The binder covers a largely acidic patch on a muconolactone isomerase domain-containing protein from a Chlorobiota bacterium, where a helical stretch lies beside a β-strand. The binder is a nanobody (VHH), and both chains are numbered sequentially as shown, not by an antibody scheme. All structures and binding outcomes here are computed predictions, with no measured affinities behind them.

Target sequence: MKCFMITVALPGTFTPEFSSLIPPQRAYINKLMGRGIVSTYTLSADRTKLWIIMFGEDMEEIEECLSKFPMQRYMDAEIDEVMFHNNAAHYVFPMSLN

Starting nanobody: QVQLQESGGGVVGPGGSLRLACAFSGRMHINTSIAWFRQTPGEERDFVAAIALLDGSLSYGDFVEGRFTITRDNAKNTVNLQMNFLKPEDTADYYCAAIITYVNGEIETYWGQGTQVTVSS

Backbone model:
């Protein structure tokens, strides 16, 4: 199992055609997150950059997953294999344990 | 930046076979095709074969006429060119290339260093 950083450039202009793909795109990402293939999905505030952490056996598996993104034809994606990916476990303890 | 390293060139007799390999590594754009070109001295580079990494689409130059096969080995991140029924006119420097097609239509090409194939008479 290998880890990949996907850096995506998205269009700066939102056409109706592009915007119509937003709901199915989010559904597909949620599916991949539920399967453990995607761990991080991060969109820039101006919505022109998207960063994704994915897991797979090889580059071809990652490419196949990316090929099925509803927005694929609008995405300039760069794929880097990374040595490791660490997330902080973000536990928010209730301040009142009453 | 993608890095390319060719191997497998050499000398064979007419009718022989060779297998070239192109190892690719580094940052990879999703719309990359890995291609083989060949060049004889004083000539422009001729397209031999390509495989698109995204969907596996293949293409071949007309002169190949079914003699060469391009394949991808996902475990090794290599693209291989199996060359059969080699002719003296196949003698050339063979180059691996990574061809990136961006959404805006721009094309960027990265070249390997080349490997020599000689088909002796």
């Amino acid at each position: 199992m290998k880890c990949f950083m996907i850096t995506v450039a998205l269009p700066g202009t939102f056409t109706p055609e592009f915007s119509s793909l937003i709901p199915p795109q989010r559904a597909y990402i949620n599916k991949l997150m539920g399967r453990g293939i995607v761990s991080t999905y991060t969109l820039s505030a101006d919505r022109t950059k998207l960063w994704i952490i994915m897991f797979g056996e090889d580059m071809e598996e990652i490419e196949e997953c990316l090929s099925k993104f509803p927005m694929q034809r609008y995405m300039d994606a760069e794929i880097d294999e990374v040595m490791f990916h660490n997330n902080a476990a973000h536990y928010v303890f209730p301040m009142s344990l009453n | 930046q993608v890095q390319l390293q060719e191997s497998g060139g050499g000398v064979v007799g007419p009718g022989g076979s060779l297998r070239l390999a192109c190892a690719f590594s580094g940052r990879m754009h999703i719309n990359t095709s890995i291609a083989w070109f060949r060049q004889t001295p004083g000539e422009e580079r001729d397209f031999v074969a390509a495989i698109a990494l995204l969907d596996g689409s293949l293409s071949y130059g007309d002169f190949v006429e079914g003699r060469f096969t391009i394949t991808r080995d996902n475990a090794k991140n290599t693209v291989n060119l199996q060359m059969n029924f080699l002719k003296p006119e196949d003698t050339a420097d063979y180059y691996c290339a990574a061809i990136i097609t961006y959404v805006n239509g721009e094309i960027e090409t990265y070249w390997g260093q080349g490997t020599q194939v000689t088909v002796s008479s």

In the starting model, the binder's CDR1 runs along the target's strand. Its M28 and I30 pair backbone to backbone with target I79 and A77, its H29 hydrogen-bonds to target D76 and E78, and its R27 forms a salt bridge with target D80. From CDR3, Y102 and V103 lie against target D76. On the helical side, the binder's L54 meets target S67, and its framework residues R72 and N74 reach target E60, with R72 also pairing with target E63.

Each mutant is made from the best design so far, called the template, and compared with it.

## Mutant 1: I107T

The predicted effect of I107T on binding is favorable. This CDR3 position makes no lasting contact with the target as either isoleucine or threonine, so the contacts do not explain the gain. Threonine keeps the β-branched shape while adding polarity, and it may act through the loop itself. The edit enters the template.

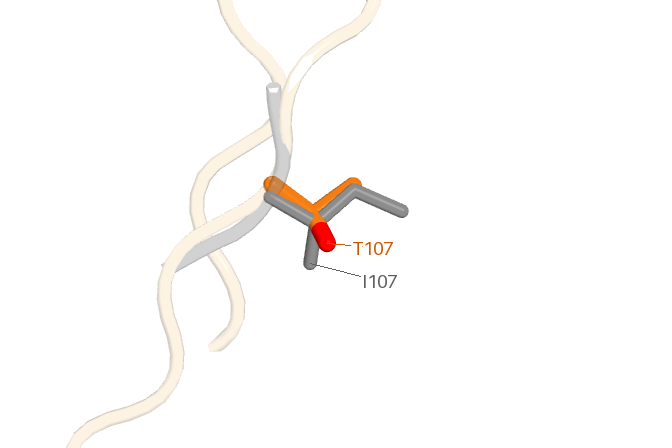
I107T has no target residue near enough to draw; in the close-ups, old side chains are gray, new ones orange and target residues blue. Dashes in these pictures mark polar contacts in a single prediction; the text goes by what most predictions agree on, which may be fewer bonds.

## Mutant 2: Y102P

The thing to know about Y102P is that it weakens the modelled interaction with the target. The binder's tyrosine rests against target D76, whereas proline only grazes it. A new backbone hydrogen bond from the binder's N104 to D76 evidently does not make up for the change. The loss of the aromatic ring's broad surface is a plausible cause, and the template keeps Y102.

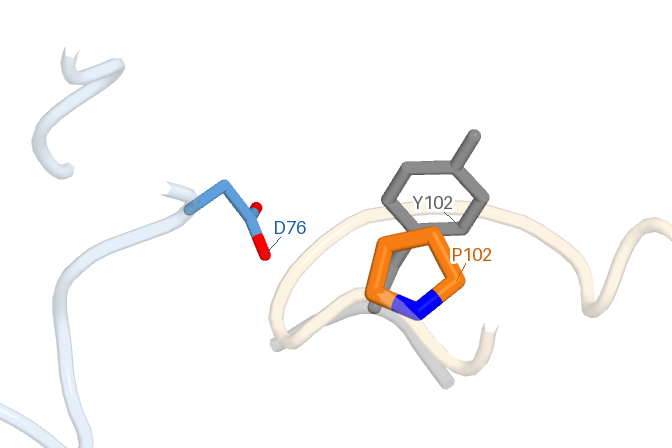
The Y102P edit is shown with target D76.

## Mutant 3: M28F+H29L+Y102R

Predicted affinity for the target after M28F+H29L+Y102R is sharply reduced. In the template, M28 lies against target M59, H29 hydrogen-bonds to target D76, and Y102 leans on the same aspartate. The mutant cannot be placed reliably on the target, so there are no new contacts to compare. Leucine cannot reproduce histidine's side-chain hydrogen bond, but any of the edits could contribute, and all are discarded.

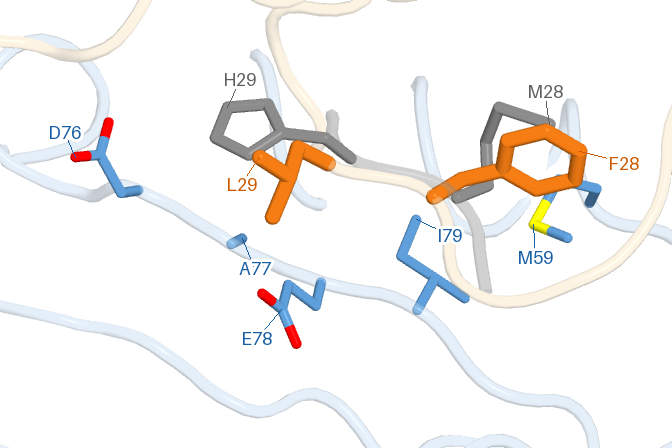
M28F and H29L are shown with target M59, D76, A77, E78 and I79.

## Mutant 4: A52K

Engineered into the template, A52K is predicted to tighten binding. Neither alanine nor lysine at this CDR2 position holds a steady contact with the target, although the nearby binder residue L54 now also reaches target E63. A small adjustment of the loop may be responsible, or added positive charge may suit the acidic surface from a distance. K52 is carried forward.

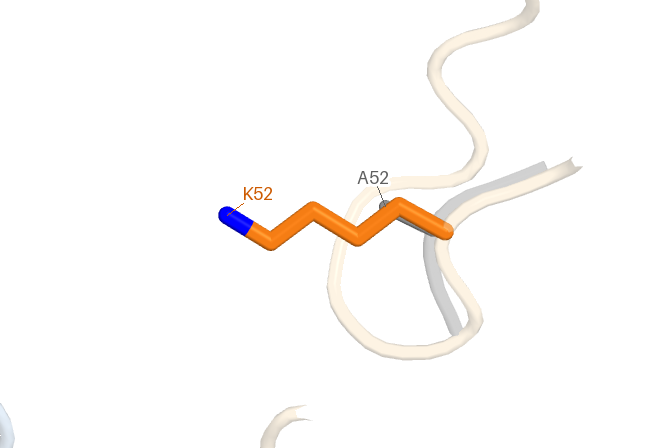
A52K is shown alone, as no target residue is close enough to draw.

## Mutant 5: Y102F

The bottom line on Y102F is that predicted binding is essentially unaffected. Phenylalanine sits against target D76 just as tyrosine does. Read alongside Y102P, this suggests that the ring provides the useful contact and the hydroxyl is dispensable. With nothing gained, the template retains tyrosine.

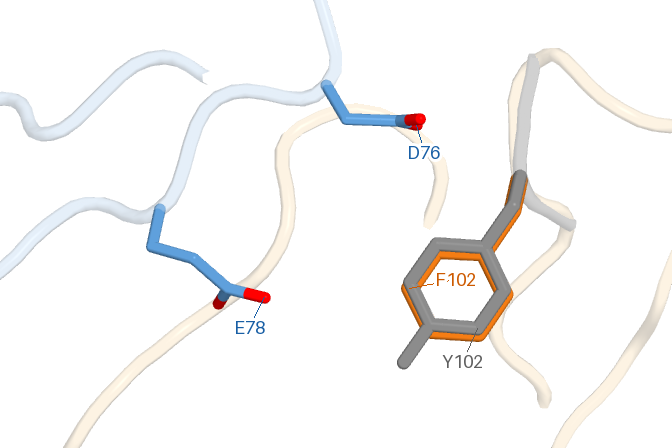
Y102F appears beside target D76 and E78.

## Mutant 6: R27Y+L54T+Y102R

The effect of R27Y+L54T+Y102R on predicted binding is strongly detrimental. The edits remove the arginine that pairs with target D80, shorten the leucine lying against target E63 and S67, and replace the ring at target D76. No dependable model of the complex emerges. With all three CDRs altered together, the loss cannot be assigned to one edit, and the template stands.

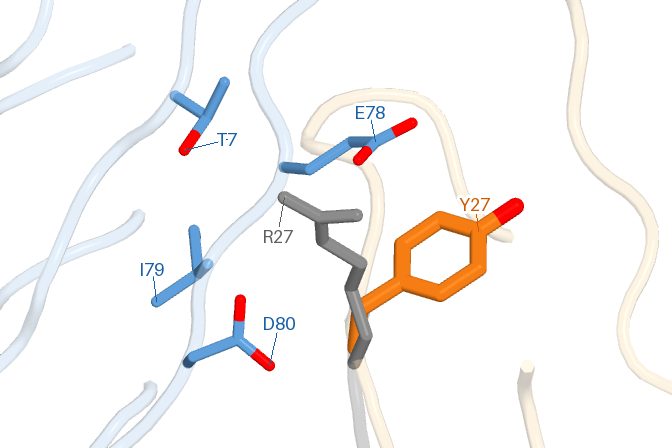
R27Y is shown with target T7, E78, I79 and D80.

## Mutant 7: H29Y+L53K+V103K

What matters about H29Y+L53K+V103K is that it greatly weakens the predicted interaction. The template's H29 hydrogen-bonds to the target's strand, its L53 brushes target E63, and its V103 nestles against target Y74, M75 and D76. The mutant's position on the target is uncertain. Lysines might seem a natural match for an acidic patch, but the added charge does not rescue this combination, which is dropped.

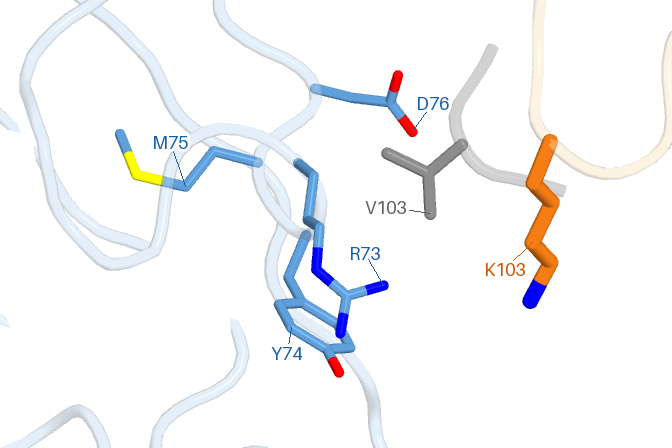
V103K, with the mutant laid onto the template's pose, is shown with target R73, Y74, M75 and D76.

## Mutant 8: L53W+L54F+V103I

With L53W+L54F+V103I, computed affinity falls steeply. Each edit enlarges a hydrophobic side chain: the leucines face the target's helix around E63 and S67, and the valine meets target Y74 to D76. Crowding is a reasonable guess, but without a trustworthy bound arrangement it cannot be checked. The template is unchanged.

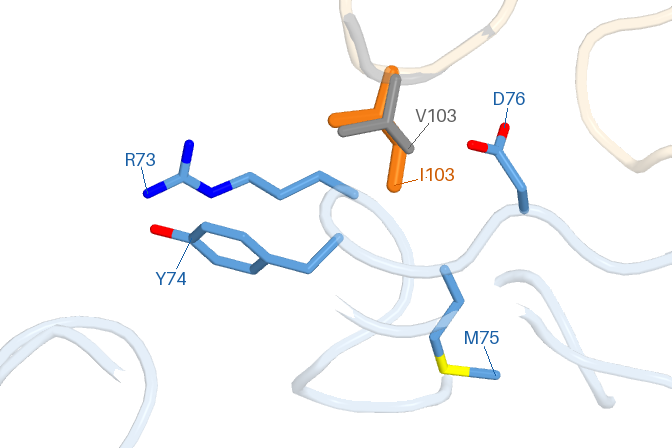
V103I, superimposed on the template's pose, appears with target R73, Y74, M75 and D76.

## Mutant 9: V103M

Introduced into the template, V103M loosens binding in the prediction. Methionine keeps the backbone hydrogen bond to target D76 and the contact with target Y74, but it trades target M75 for R73. Elsewhere, the binder's N74 loses a hydrogen bond to target E60. The longer side chain may seat the nanobody a little differently than compact valine does, and V103 stays.

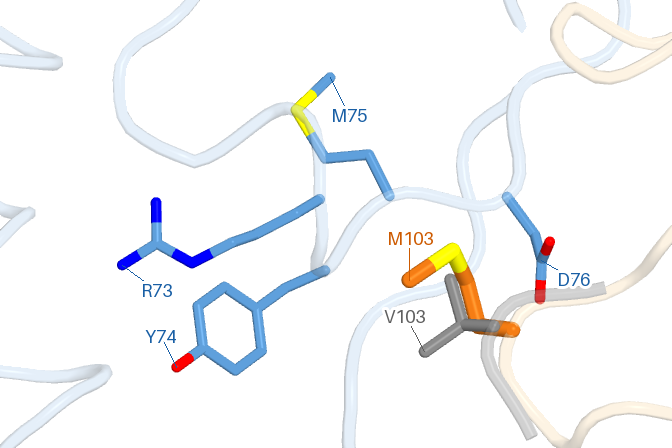
V103M is shown against target R73, Y74, M75 and D76.

## Mutant 10: M28I+N31R+N104S

For M28I+N31R+N104S, the net result is improved predicted binding. Isoleucine at 28 preserves methionine's contact with target M59 and its backbone pairing with target I79. Position 104 has no steady contact before or after.

The visible change is at 31, where asparagine holds no lasting contact but arginine forms a salt bridge with target D76 and hydrogen-bonds to the backbone of target Q72 and M75. Its long side chain ends in a charged group with several hydrogen-bond donors, well suited to a carboxylate surrounded by backbone carbonyls. This offers a plausible explanation, although no mutant isolates N31R. All three edits join the template.

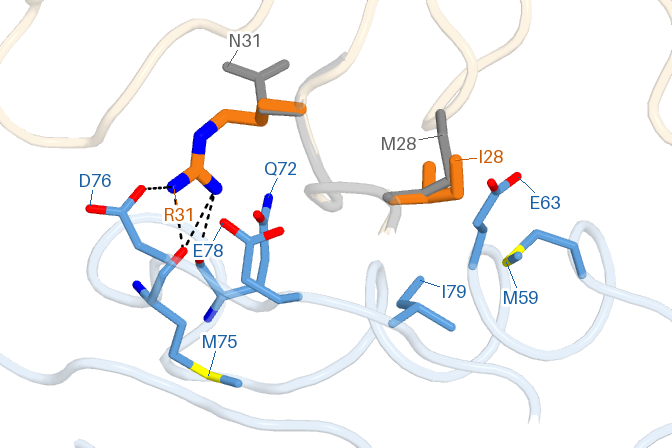
M28I and N31R are shown with target M59, E63, Q72, M75, D76, E78 and I79.

## Mutant 11: V103P

V103P has a severely detrimental effect on predicted binding. Valine fits against target Y74, M75 and D76 and makes a backbone hydrogen bond to D76, while proline keeps none of these contacts. The binder's R31 also loses its salt bridge to D76. Proline lacks an amide hydrogen and constrains the loop, which may explain why it costs more than methionine, where the backbone bond survives. The edit is rejected.

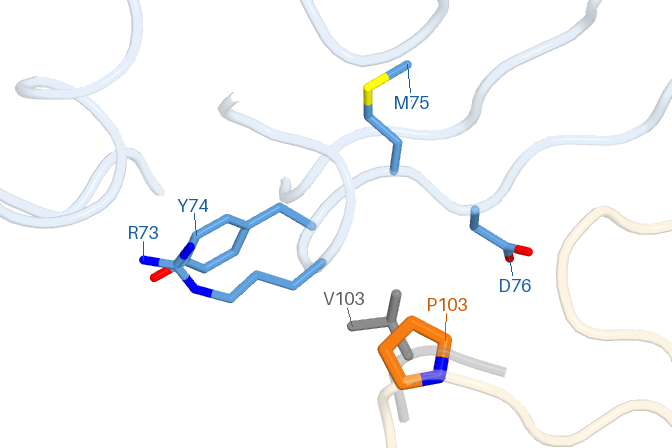
V103P is drawn with target R73, Y74, M75 and D76.

## Mutant 12: R27K+R31T+Y102N

The point to note about R27K+R31T+Y102N is that it markedly weakens the modelled interaction. In the template, R27 pairs with target D80, while R31 and Y102 both engage target D76. Lysine keeps the charge at 27, but threonine and asparagine lack the reach and shape of the residues they replace. No reliable complex is obtained, and the individual costs remain unknown. None of the edits is kept.

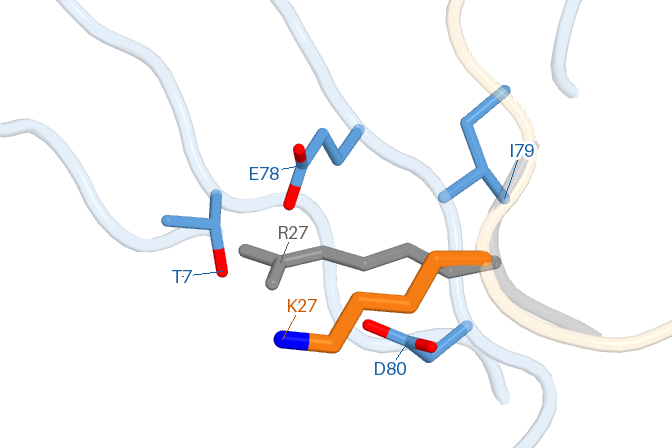
R27K is shown near target T7, E78, I79 and D80.

## Mutant 13: H29L

Expected affinity after H29L is greatly reduced. Histidine hydrogen-bonds to target D76 and, through the backbone, to target E78, whereas leucine merely rests against E78. The binder's R27 also loses its contact and salt bridge with target D80. New contacts from binder I30 to target I79 and from binder L54 to target Q72 do not compensate.

A nonpolar side chain between acidic residues appears to unsettle the loop's alignment on the strand. This edit alone could therefore account for much of the loss in mutant 3. The template keeps H29.

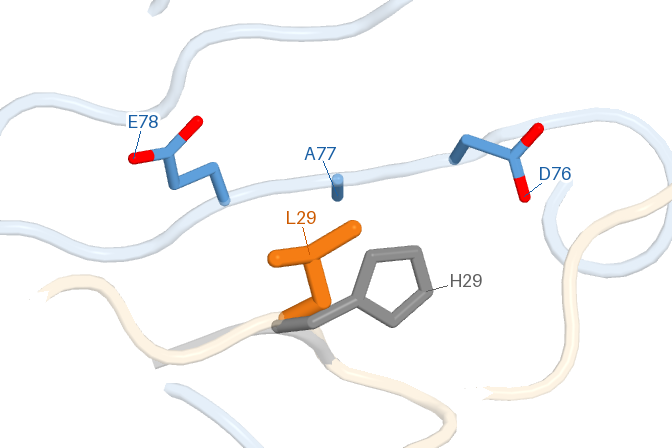
H29L is shown with target D76, A77 and E78.

## Mutant 14: I28K

Placed in the template, I28K is expected to loosen binding. Lysine still touches target M59 and pairs with the backbone of target I79, so the contacts alone do not explain the decline. A likely reason is that these nonpolar neighbors suit isoleucine or methionine better than a charged side chain. I28 is retained.

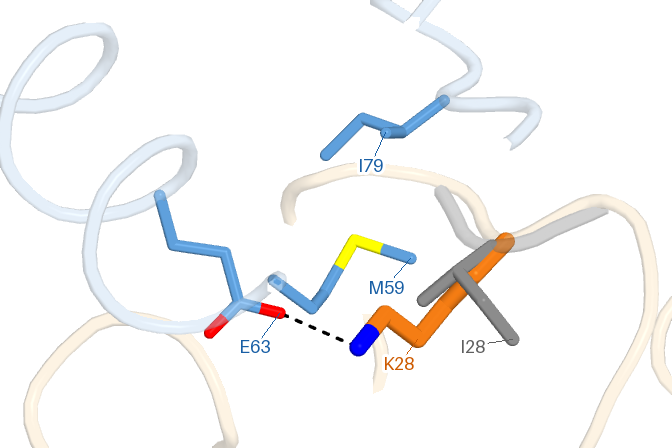
I28K appears with target M59, E63 and I79.

## Mutant 15: G26N

The upshot of G26N is poorer predicted binding. The binder's glycine only skims target I79 and D80, whereas asparagine lies against target E81 and forms a backbone hydrogen bond with it. Meanwhile, the binder's R27 loses its contact with target E78. Glycine's flexibility may help the neighboring arginine settle, and a new contact need not be a net gain. The template keeps G26.

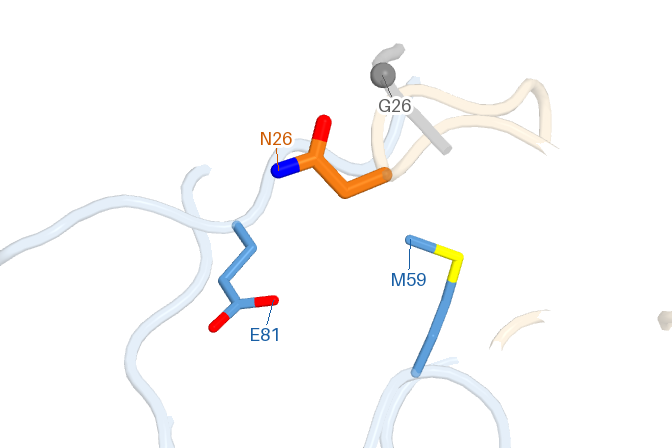
G26N is shown with target M59 and E81.

## Mutant 16: H29Y

The computed effect of H29Y on binding is unfavorable. Tyrosine spreads over target D76, A77 and E78, but histidine's hydrogen bonds to D76 and E78 both disappear. The penalty is smaller than with leucine, perhaps because a ring preserves more of the surface contact. Both substitutions suggest that histidine's hydrogen-bonding geometry matters, and H29 remains.

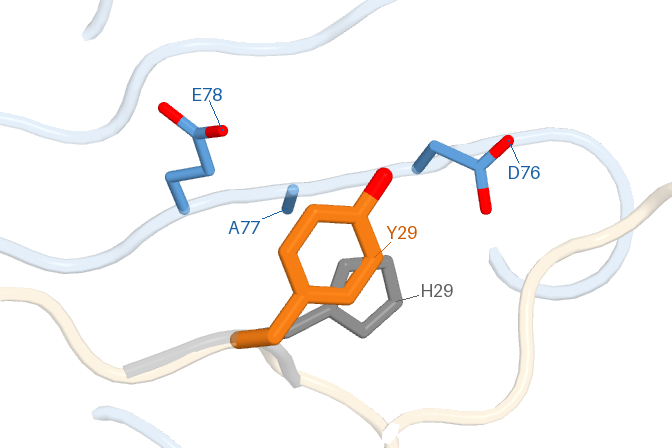
H29Y is drawn against target D76, A77 and E78.

## Mutant 17: R27L+L53R+Y102L

The key fact about R27L+L53R+Y102L is that it drastically weakens the predicted interaction. Leucine at 27 cannot form the salt bridge to target D80, and leucine at 102 removes the ring from target D76. Arginine at 53 might in principle reach target E63, which L53 only brushes, but the bound position is too uncertain to show this. The edits cannot be judged separately and are set aside.

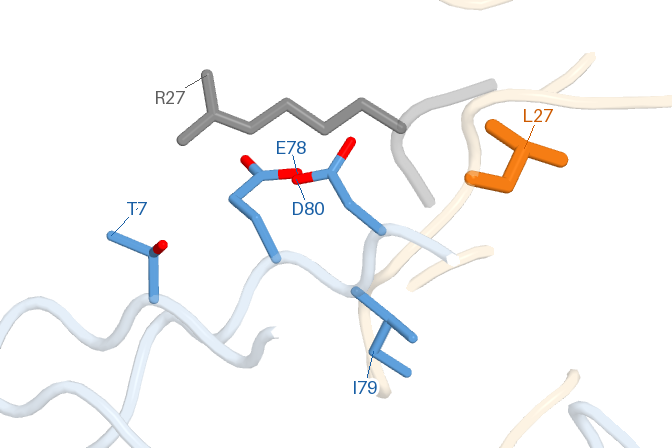
R27L, with the mutant overlaid on the template's pose, is shown with target T7, E78, I79 and D80.

## Mutant 18: Y102G

Predicted affinity after Y102G is reduced. Glycine makes only glancing contact with target D76, and the binder's R72 loses its contact with target E60. Glycine and proline have opposite effects on loop flexibility, yet both fare worse here while phenylalanine is tolerated. The missing ring is the simplest shared explanation, and Y102 stays.

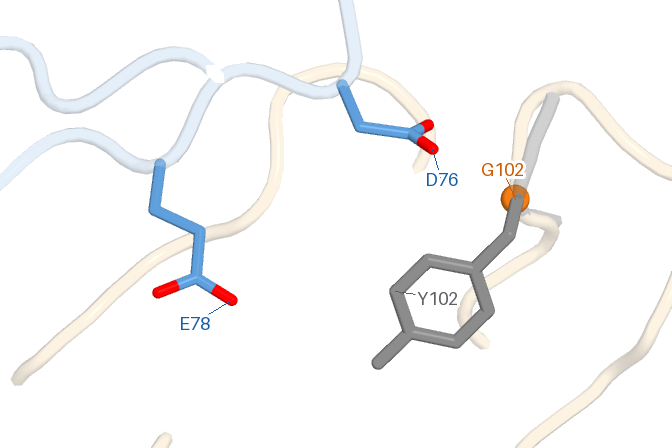
Y102G is shown with target D76 and E78.

## The final design

The best design is mutant 10, which carries M28I+N31R+A52K+N104S+I107T relative to the start. It is predicted to bind far better than the starting nanobody, and its interface is modelled with confidence.

Final sequence: QVQLQESGGGVVGPGGSLRLACAFSGRIHIRTSIAWFRQTPGEERDFVAAIKLLDGSLSYGDFVEGRFTITRDNAKNTVNLQMNFLKPEDTADYYCAAIITYVSGETETYWGQGTQVTVSS

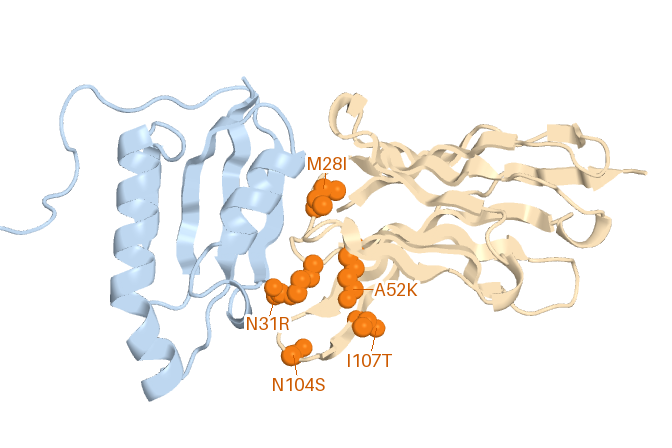
The final complex shows the target in pale blue and the binder in pale orange, with side chains that differ from the start as orange spheres.

## What the target asks of a binder

The predictions favor a CDR1 that pairs with the target's strand, using the backbones of binder positions 28 and 30 against target I79 and A77. Nonpolar side chains at these positions suit target M59 and L66. Histidine is preferred at 29 and glycine at 26. Arginines at 27 and 31 supply salt bridges to target D80 and D76, although neither is tested by a single edit.

Target D76 is the hub, engaged by the binder's H29, R31, Y102 and V103. The models favor an aromatic ring at 102 and compact valine at 103, with its backbone hydrogen bond intact. On the helical side, the binder's L54, R72 and N74 cover target S67, E63 and E60. Away from direct contact, lysine at 52 and threonine at 107 each improve predicted binding.

The changes to avoid are proline at 102 or 103, glycine at 102, methionine at 103, leucine or tyrosine at 29, lysine at 28 and asparagine at 26. Replacing several contacting residues at once also fares badly in these models. Positive charge appears useful in particular places, as where R31 meets a carboxylate and backbone carbonyls, but the predictions do not reward adding it indiscriminately across this acidic surface.